# Shaping a minibinder against a META domain-containing protein

The target is a META domain-containing protein from Marinigracilibium pacificum, possibly a single domain of it.

Target sequence: MKYTWRLNKIHMSEVNDASSFERIPNISFEKDGWFHGNTGCNIFKGKYKSEGNNLVFELLPITKKECPGRGENDLILSLGKTTNYRIENDLLILSNKEGDLLTYTTGK

Starting binder sequence: NKIEREYKNVVKLALEYIKENGLSDEIAKEFLKMVIRSFEIMVERGDEYDEEEWKEAFKNWYMIIKARLN

Here is the predicted structure of the unmutated complex.
């Protein structure tokens, strides 16, 4: 069953709450290695590769609407830097060798 | 031949971006790989080509590749 994951934290940013975005960003993983999501404004999508705890995103172009709020670049950069994931207590934590990058929570 | 025209255009724009922004040979190589892979994914998914979306995407991919190679 597919979950929609809602952004909780961008670890590289001093801004740690969803108020930096007009709407809470989310990400969903589809069958056959596709994913899609949004920044609360712009849409991103692509393929993901996963083996064990490794996770890498291969992005398609992101829509380019002008959006109120901040943090979109940090979110996109964090996705691009991701090499690993783990799930702890309904949190999806995306990371690389330097540390944690993004934390998502279940959206239902 | 629509896909061939779109591919040629994307490659042309990527080469222009490399030149205009002075990407080093190492970064430019990885940048082009990412552009070509993303185009293959677009075709596989059946998405429509949008030139302006690709121009903006180059900025994101350059940012990501710089972070990966450091």
């Amino acid at each position: 069953m597919k979950y929609t994951w809602r952004l909780n934290k961008i670890h590289m940013s001093e801004v740690n709450d969803a108020s930096s975005f007009e709407r809470i960003p989310n990400i969903s993983f589809e069958k056959d290695g596709w994913f899609h999501g949004n920044t609360g404004c712009n849409i991103f999508k692509g393929k993901y590769k996963s083996e064990g705890n490794n996770l890498v995103f291969e992005l398609l172009p992101i829509t380019k609407k002008e959006c109120p709020g901040r943090g979109e670049n940090d979110l996109i950069l964090s996705l691009g830097k991701t090499t690993n994931y783990r799930i702890e207590n309904d949190l999806l934590i995306l990371s690389n060798k330097e540390g944690d990058l993004l934390t998502y929570t279940t959206g239902k | 031949n629509k896909i061939e025209r779109e591919y040629k255009n994307v490659v042309k724009l990527a080469l222009e971006y490399i030149k205009e922004n002075g990407l080093s040979d190492e970064i430019a190589k990885e940048f082009l790989k990412m552009v070509i892979r993303s185009f293959e994914i677009m075709v596989e998914r059946g998405d429509e080509y949008d030139e302006e979306e690709w121009k903006e995407a180059f900025k994101n991919w350059y940012m990501i590749i710089k972070a990966r190679l450091n």

Every structure and effect here comes from computational prediction, and none is confirmed by experiment.

## Binder helices 2 and 3

Q: What do the binder mutations S38A, in helix 2, and N60S, in helix 3, do to the starting design?

A: The variant scores about level with it, so the start remains the baseline, the best design so far. Alanine lacks the hydroxyl of S38 and loses its hydrogen bond to the backbone of target L59. S60 no longer reaches target I76, and binder M63 slips off target L77. The contacts do not explain why these losses cost so little.

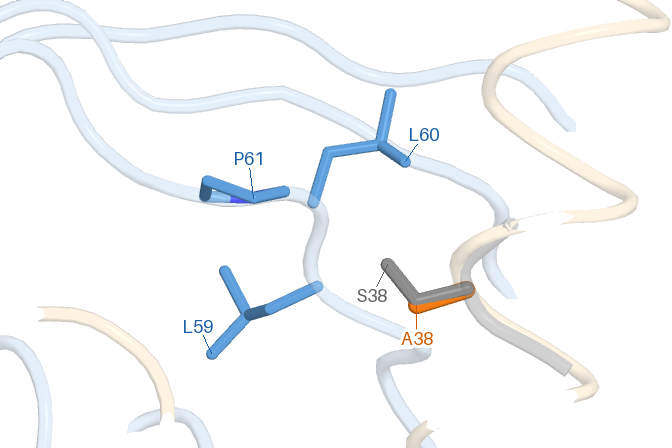
S38A beside target L59, L60 and P61, with the old side chain gray, the new one orange and target residues blue. Each close-up shows one of several predicted models, with close polar atoms joined by dashes; a bond that most other predictions lack is treated as absent in the text.

Q: How does the design fare with R45Y and I64K?

A: It scores far below the baseline, and no reliable pose emerges. In the baseline, R45 lies against target W34, close to the like charge of target K45, while I64 covers target L77 and G80. Putting a charge on that nonpolar patch may be costly, but either mutation could be responsible.

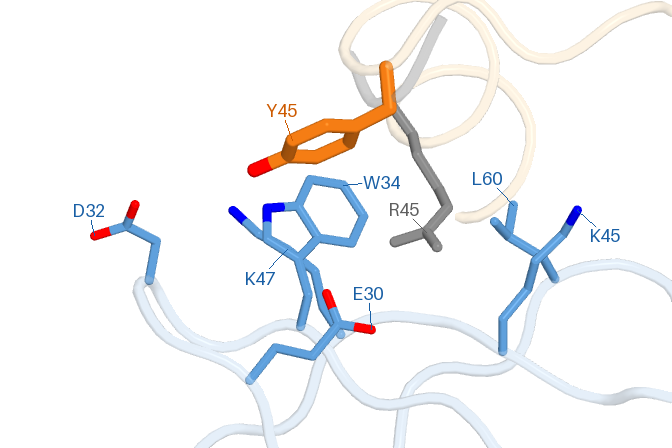
R45Y overlaid on the baseline pose, with target E30, D32, W34, K45, K47 and L60.

Q: What about E44N with E53W?

A: This pair is predicted to destabilize the complex severely, leaving the binder's placement uncertain. Asparagine removes the charge of E44, which rests on target W34 and forms a salt bridge with target K47. Tryptophan adds bulk where E53 only grazes target P61 through K64. Lost attraction and crowding are both plausible causes.

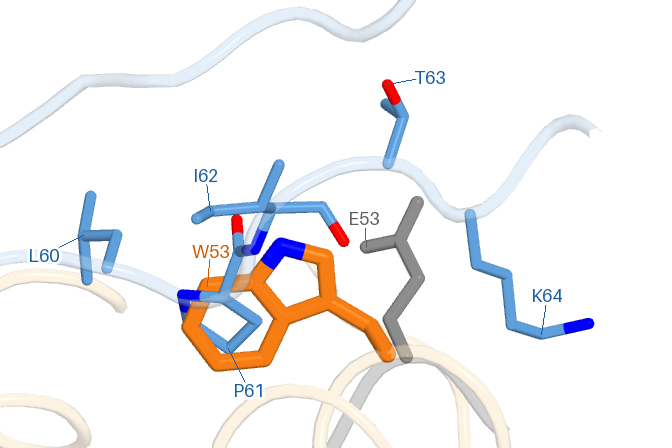
E53W overlaid on the baseline pose, with target L60 through K64.

Q: What follows from I41L and A57S?

A: The variant is predicted to bind more tightly, and both mutations enter the baseline. L41 keeps isoleucine's contacts with target W34, K47, E58 and L60. S57 stays against target P61 and adds a hydrogen bond to the backbone of target I62, a plausible gain for little added bulk.

Elsewhere, binder R45 pairs with target E30, binder E53 settles on target T63, and binder R37 is no longer near the like charge of target K47. Neither mutation can take sole credit.

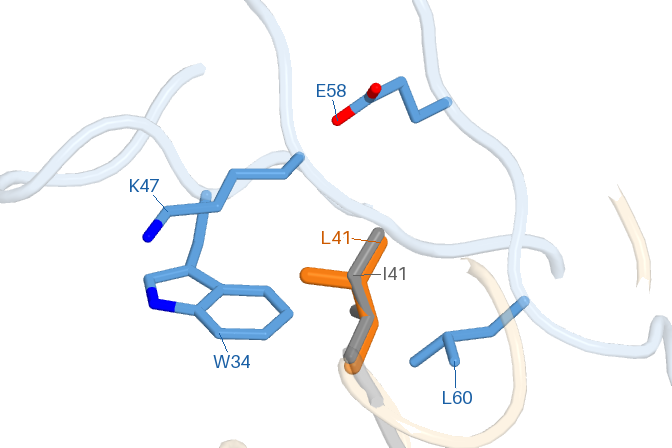
I41L among target W34, K47, E58 and L60.

Q: What happens when the helix 2 arginines change, through R37L and R45E?

A: Predicted binding is much weaker, with no dependable pose. R37 sits near the like charge of target K49, but it also forms a salt bridge with target E58, which leucine cannot do. R45E puts a negative charge where arginine pairs with target E30. Losing complementary charges probably contributes.

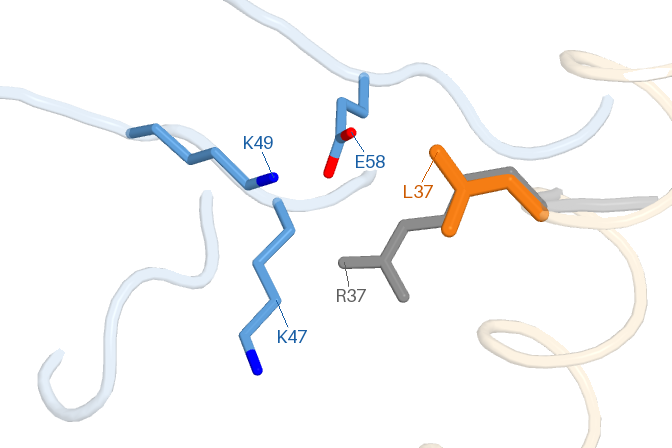
R37L overlaid on the baseline pose, with target K47, K49 and E58.

## Around the target's helix and L60–K64 loop

Q: How do L23M and N60Y affect the complex?

A: They are predicted to stabilize it, and both are carried forward. Binder position 23 lies in a loop and makes no lasting target contact before or after. Where N60 touches only target I76, Y60 spreads across target I62, N73 and I76 and hydrogen bonds to target E72 and N73. A ring with a polar tip suits this mixed surface, making Y60 the likelier contributor, although it is not tested alone.

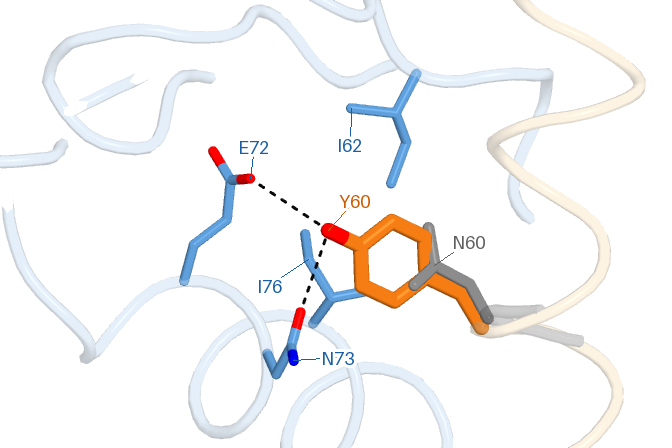
N60Y with target I62, E72, N73 and I76.

Q: Where do R45A and E53D leave the design?

A: It scores below the baseline. A45 still touches target W34 but gives up arginine's salt bridge with target E30 and its packing against target K45. D53 keeps the contact with target T63 and adds a hydrogen bond to the backbone of target K64. The losses at position 45 may outweigh that gain.

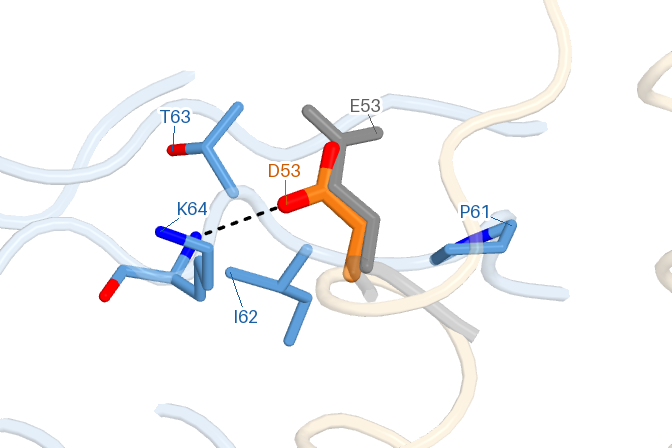
E53D beside target P61, I62, T63 and K64.

Q: Suppose the surface becomes more hydrophobic, with E44L and E53F?

A: The variant is predicted to bind far more weakly. L44 stays on target W34 but loses the salt bridge with target K47. F53 extends its contact from target T63 to K64, binder R45 gains target L60, and binder E52 pairs with target K64. Added contacts do not guarantee improvement; removing acids near target lysines may matter more.

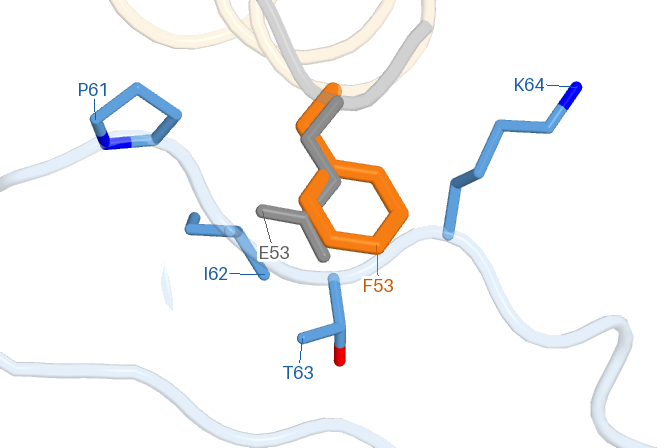
E53F beside target P61, I62, T63 and K64.

Q: What comes of S38H with E52D?

A: This trial scores far below the baseline. H38 keeps the hydrogen bond to the backbone of target L59 and adds packing against target L60, and binder W61 gains contacts with those same residues. The shorter D52 nearly lets go of target K64. Histidine may fit poorly in serine's place, but the contacts do not account for so large a drop.

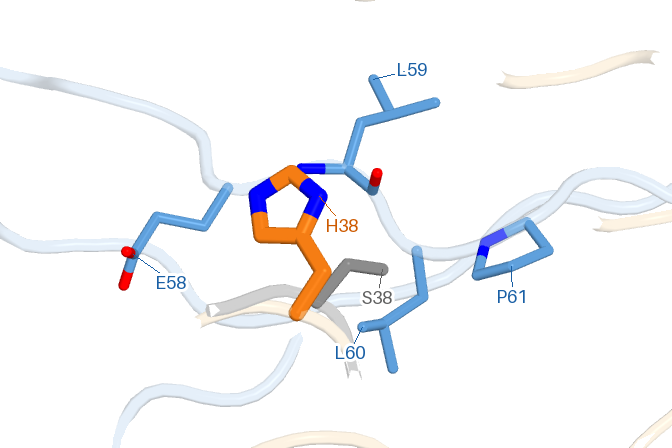
S38H with target E58, L59, L60 and P61.

Q: And E52W with A67D, both in helix 3?

A: They are predicted to destabilize the complex. W52 only brushes target K64, on which E52 rests. D67 adds a salt bridge to alanine's contact with target K81, but also approaches the negative target E98, while binder I64 loses target L77. Repulsion and lost packing may outweigh the new attraction.

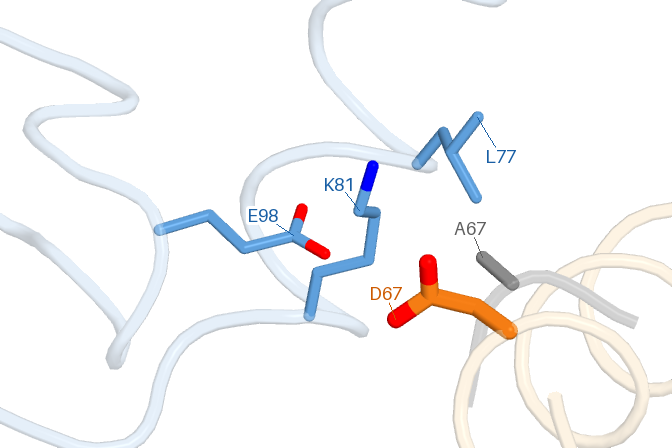
A67D with target L77, K81 and E98.

Q: What is the effect of K59L and Y60K?

A: Predicted binding is essentially unchanged, and the baseline stays. K59 only skims target N73, and L59 in the binder finds no consistent partner. K60 keeps tyrosine's packing against target I62 and I76, loses target N73, and forms a salt bridge with target E72. This suggests that position 60 can use a long side chain with a polar end, aromatic or not.

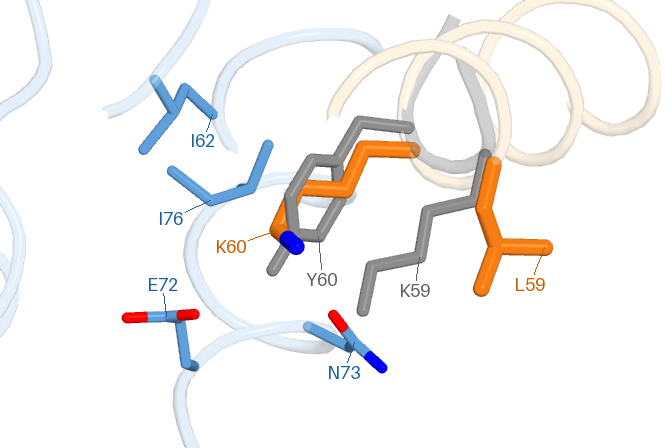
Y60K and K59L with target I62, E72, N73 and I76.

## Around target W34 and L59

Q: How does E44D with E52M compare?

A: It scores about the same as the baseline and is not kept. D44 still touches target W34 but loses the salt bridge with target K47. M52 lies against target K64 as glutamate does, and binder W61 gains a hydrogen bond to the backbone of target L59. The salt bridge thus seems dispensable here, though a nearby negative charge may still help.

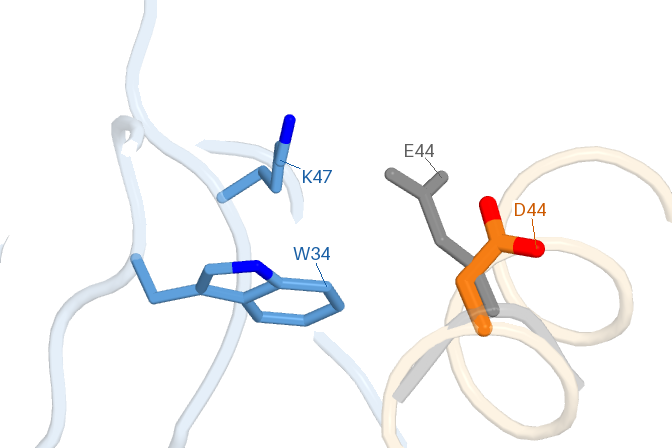
E44D beside target W34 and K47.

Q: What do E56S and W61Y bring?

A: The design is predicted to bind more tightly and becomes the baseline. W61 rests on target P61, whereas Y61 lies against target L59 and hydrogen bonds to its backbone. S56 largely gives up glutamate's contact with target K64, and the salt bridges from binder R45 to target E30 and binder D47 to target K45 disappear. Tyrosine's fit to the backbone may outweigh these losses, though the trial does not separate the mutations.

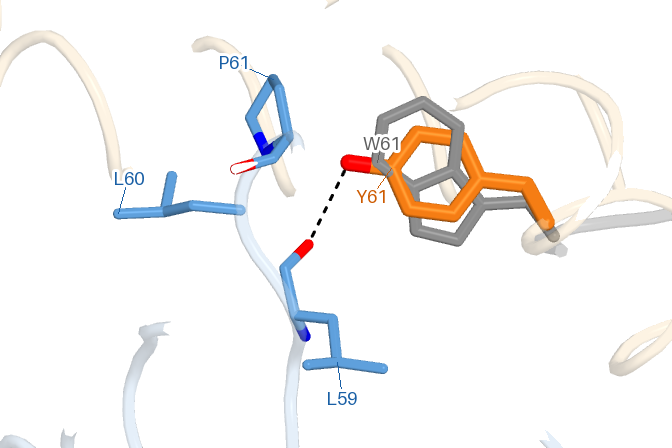
W61Y with target L59, L60 and P61.

Q: What happens with D47Y, in a binder loop, and I64V?

A: The variant scores below the baseline. Y47 presses on target K45 and L60, which D47 hardly reaches, and V64 retains target L77 and G80. Binder R45 gains salt bridges with target E30 and D32, and binder Y49 meets target L60. However, binder L41, R45 and E53 lose their packing against target E58, K45 and T63, respectively. This rearrangement, or valine's smaller size, may loosen the fit.

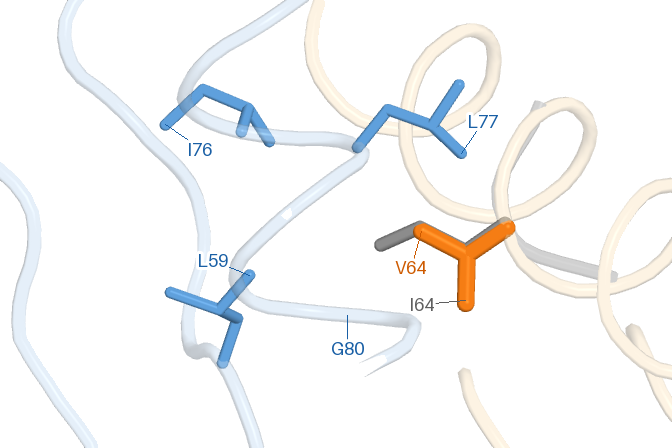
I64V with target L59, I76, L77 and G80.

Q: How does the complex respond to E44V and Y61F?

A: It is predicted to be greatly destabilized, with no trustworthy pose. Phenylalanine lacks the hydroxyl that lets Y61 bond to the backbone of target L59, and valine removes the charge facing target K47. Either loss could matter.

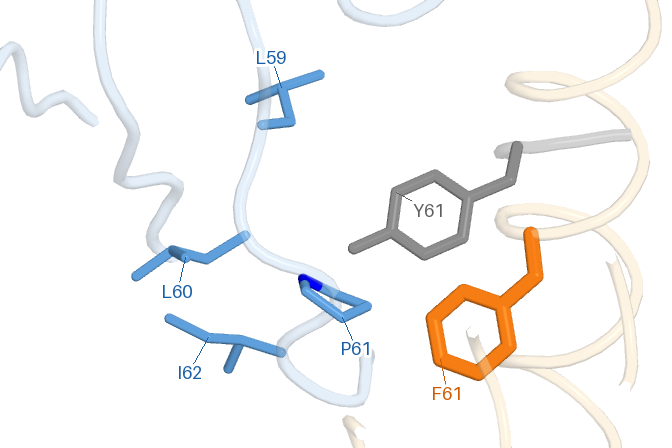
Y61F with target L59, L60, P61 and I62.

Q: What results from S38D and E52R?

A: The variant scores far below the baseline and cannot be placed with confidence. Aspartate normally cannot donate a hydrogen bond as serine can, and its charge may be unwelcome against the backbone of target L59. Arginine puts a positive charge where E52 touches target K64. Both explanations remain inferences.

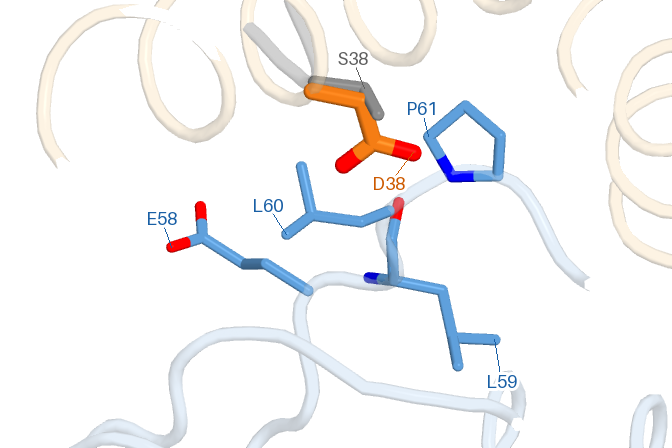
S38D overlaid on the baseline pose, with target E58, L59, L60 and P61.

## The whole interface

The best design carries L23M, I41L, E56S, A57S, N60Y and W61Y. It scores far above the start, and its interface is predicted with confidence.

Final binder sequence: NKIEREYKNVVKLALEYIKENGMSDEIAKEFLKMVIRSFELMVERGDEYDEEEWKSSFKYYYMIIKARLN

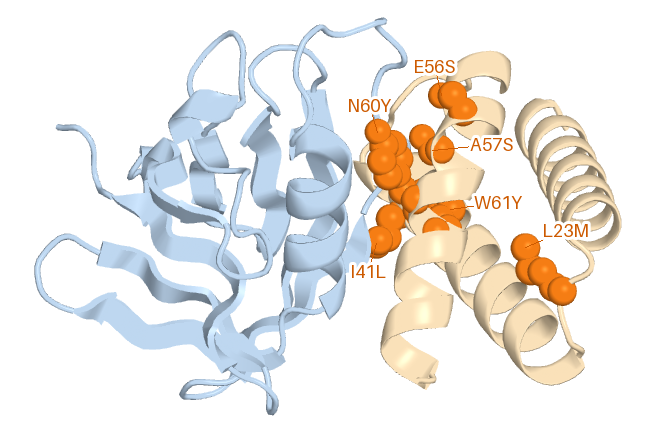
The final complex, with the target pale blue, the binder pale orange and side chains that differ from the start as orange spheres.

On binder helix 2, the predictions favor a small, neutral residue at 38 beside target L59, leucine at 41 against target W34 and L60, an acid at 44 near target K47, and arginines at 37 and 45 facing target E58 and W34, respectively.

On helix 3, they favor side chains that both pack and make polar bonds: serine at 57 and tyrosine at 61 for the backbone of target I62 and L59, and tyrosine or lysine at 60 reaching target I76 and E72. Nonpolar binder M63, I64 and A67 cover target L77, G80 and K81, while binder R68 bonds to the backbone of target G80.

The predictions disfavor designs that neutralize binder position 44, replace R37 or R45, put histidine or aspartate at 38, add aromatic bulk at 53, or place a positive charge at 52 or 64. Because the mutations come in pairs, each of these preferences is an inference from their combined effects.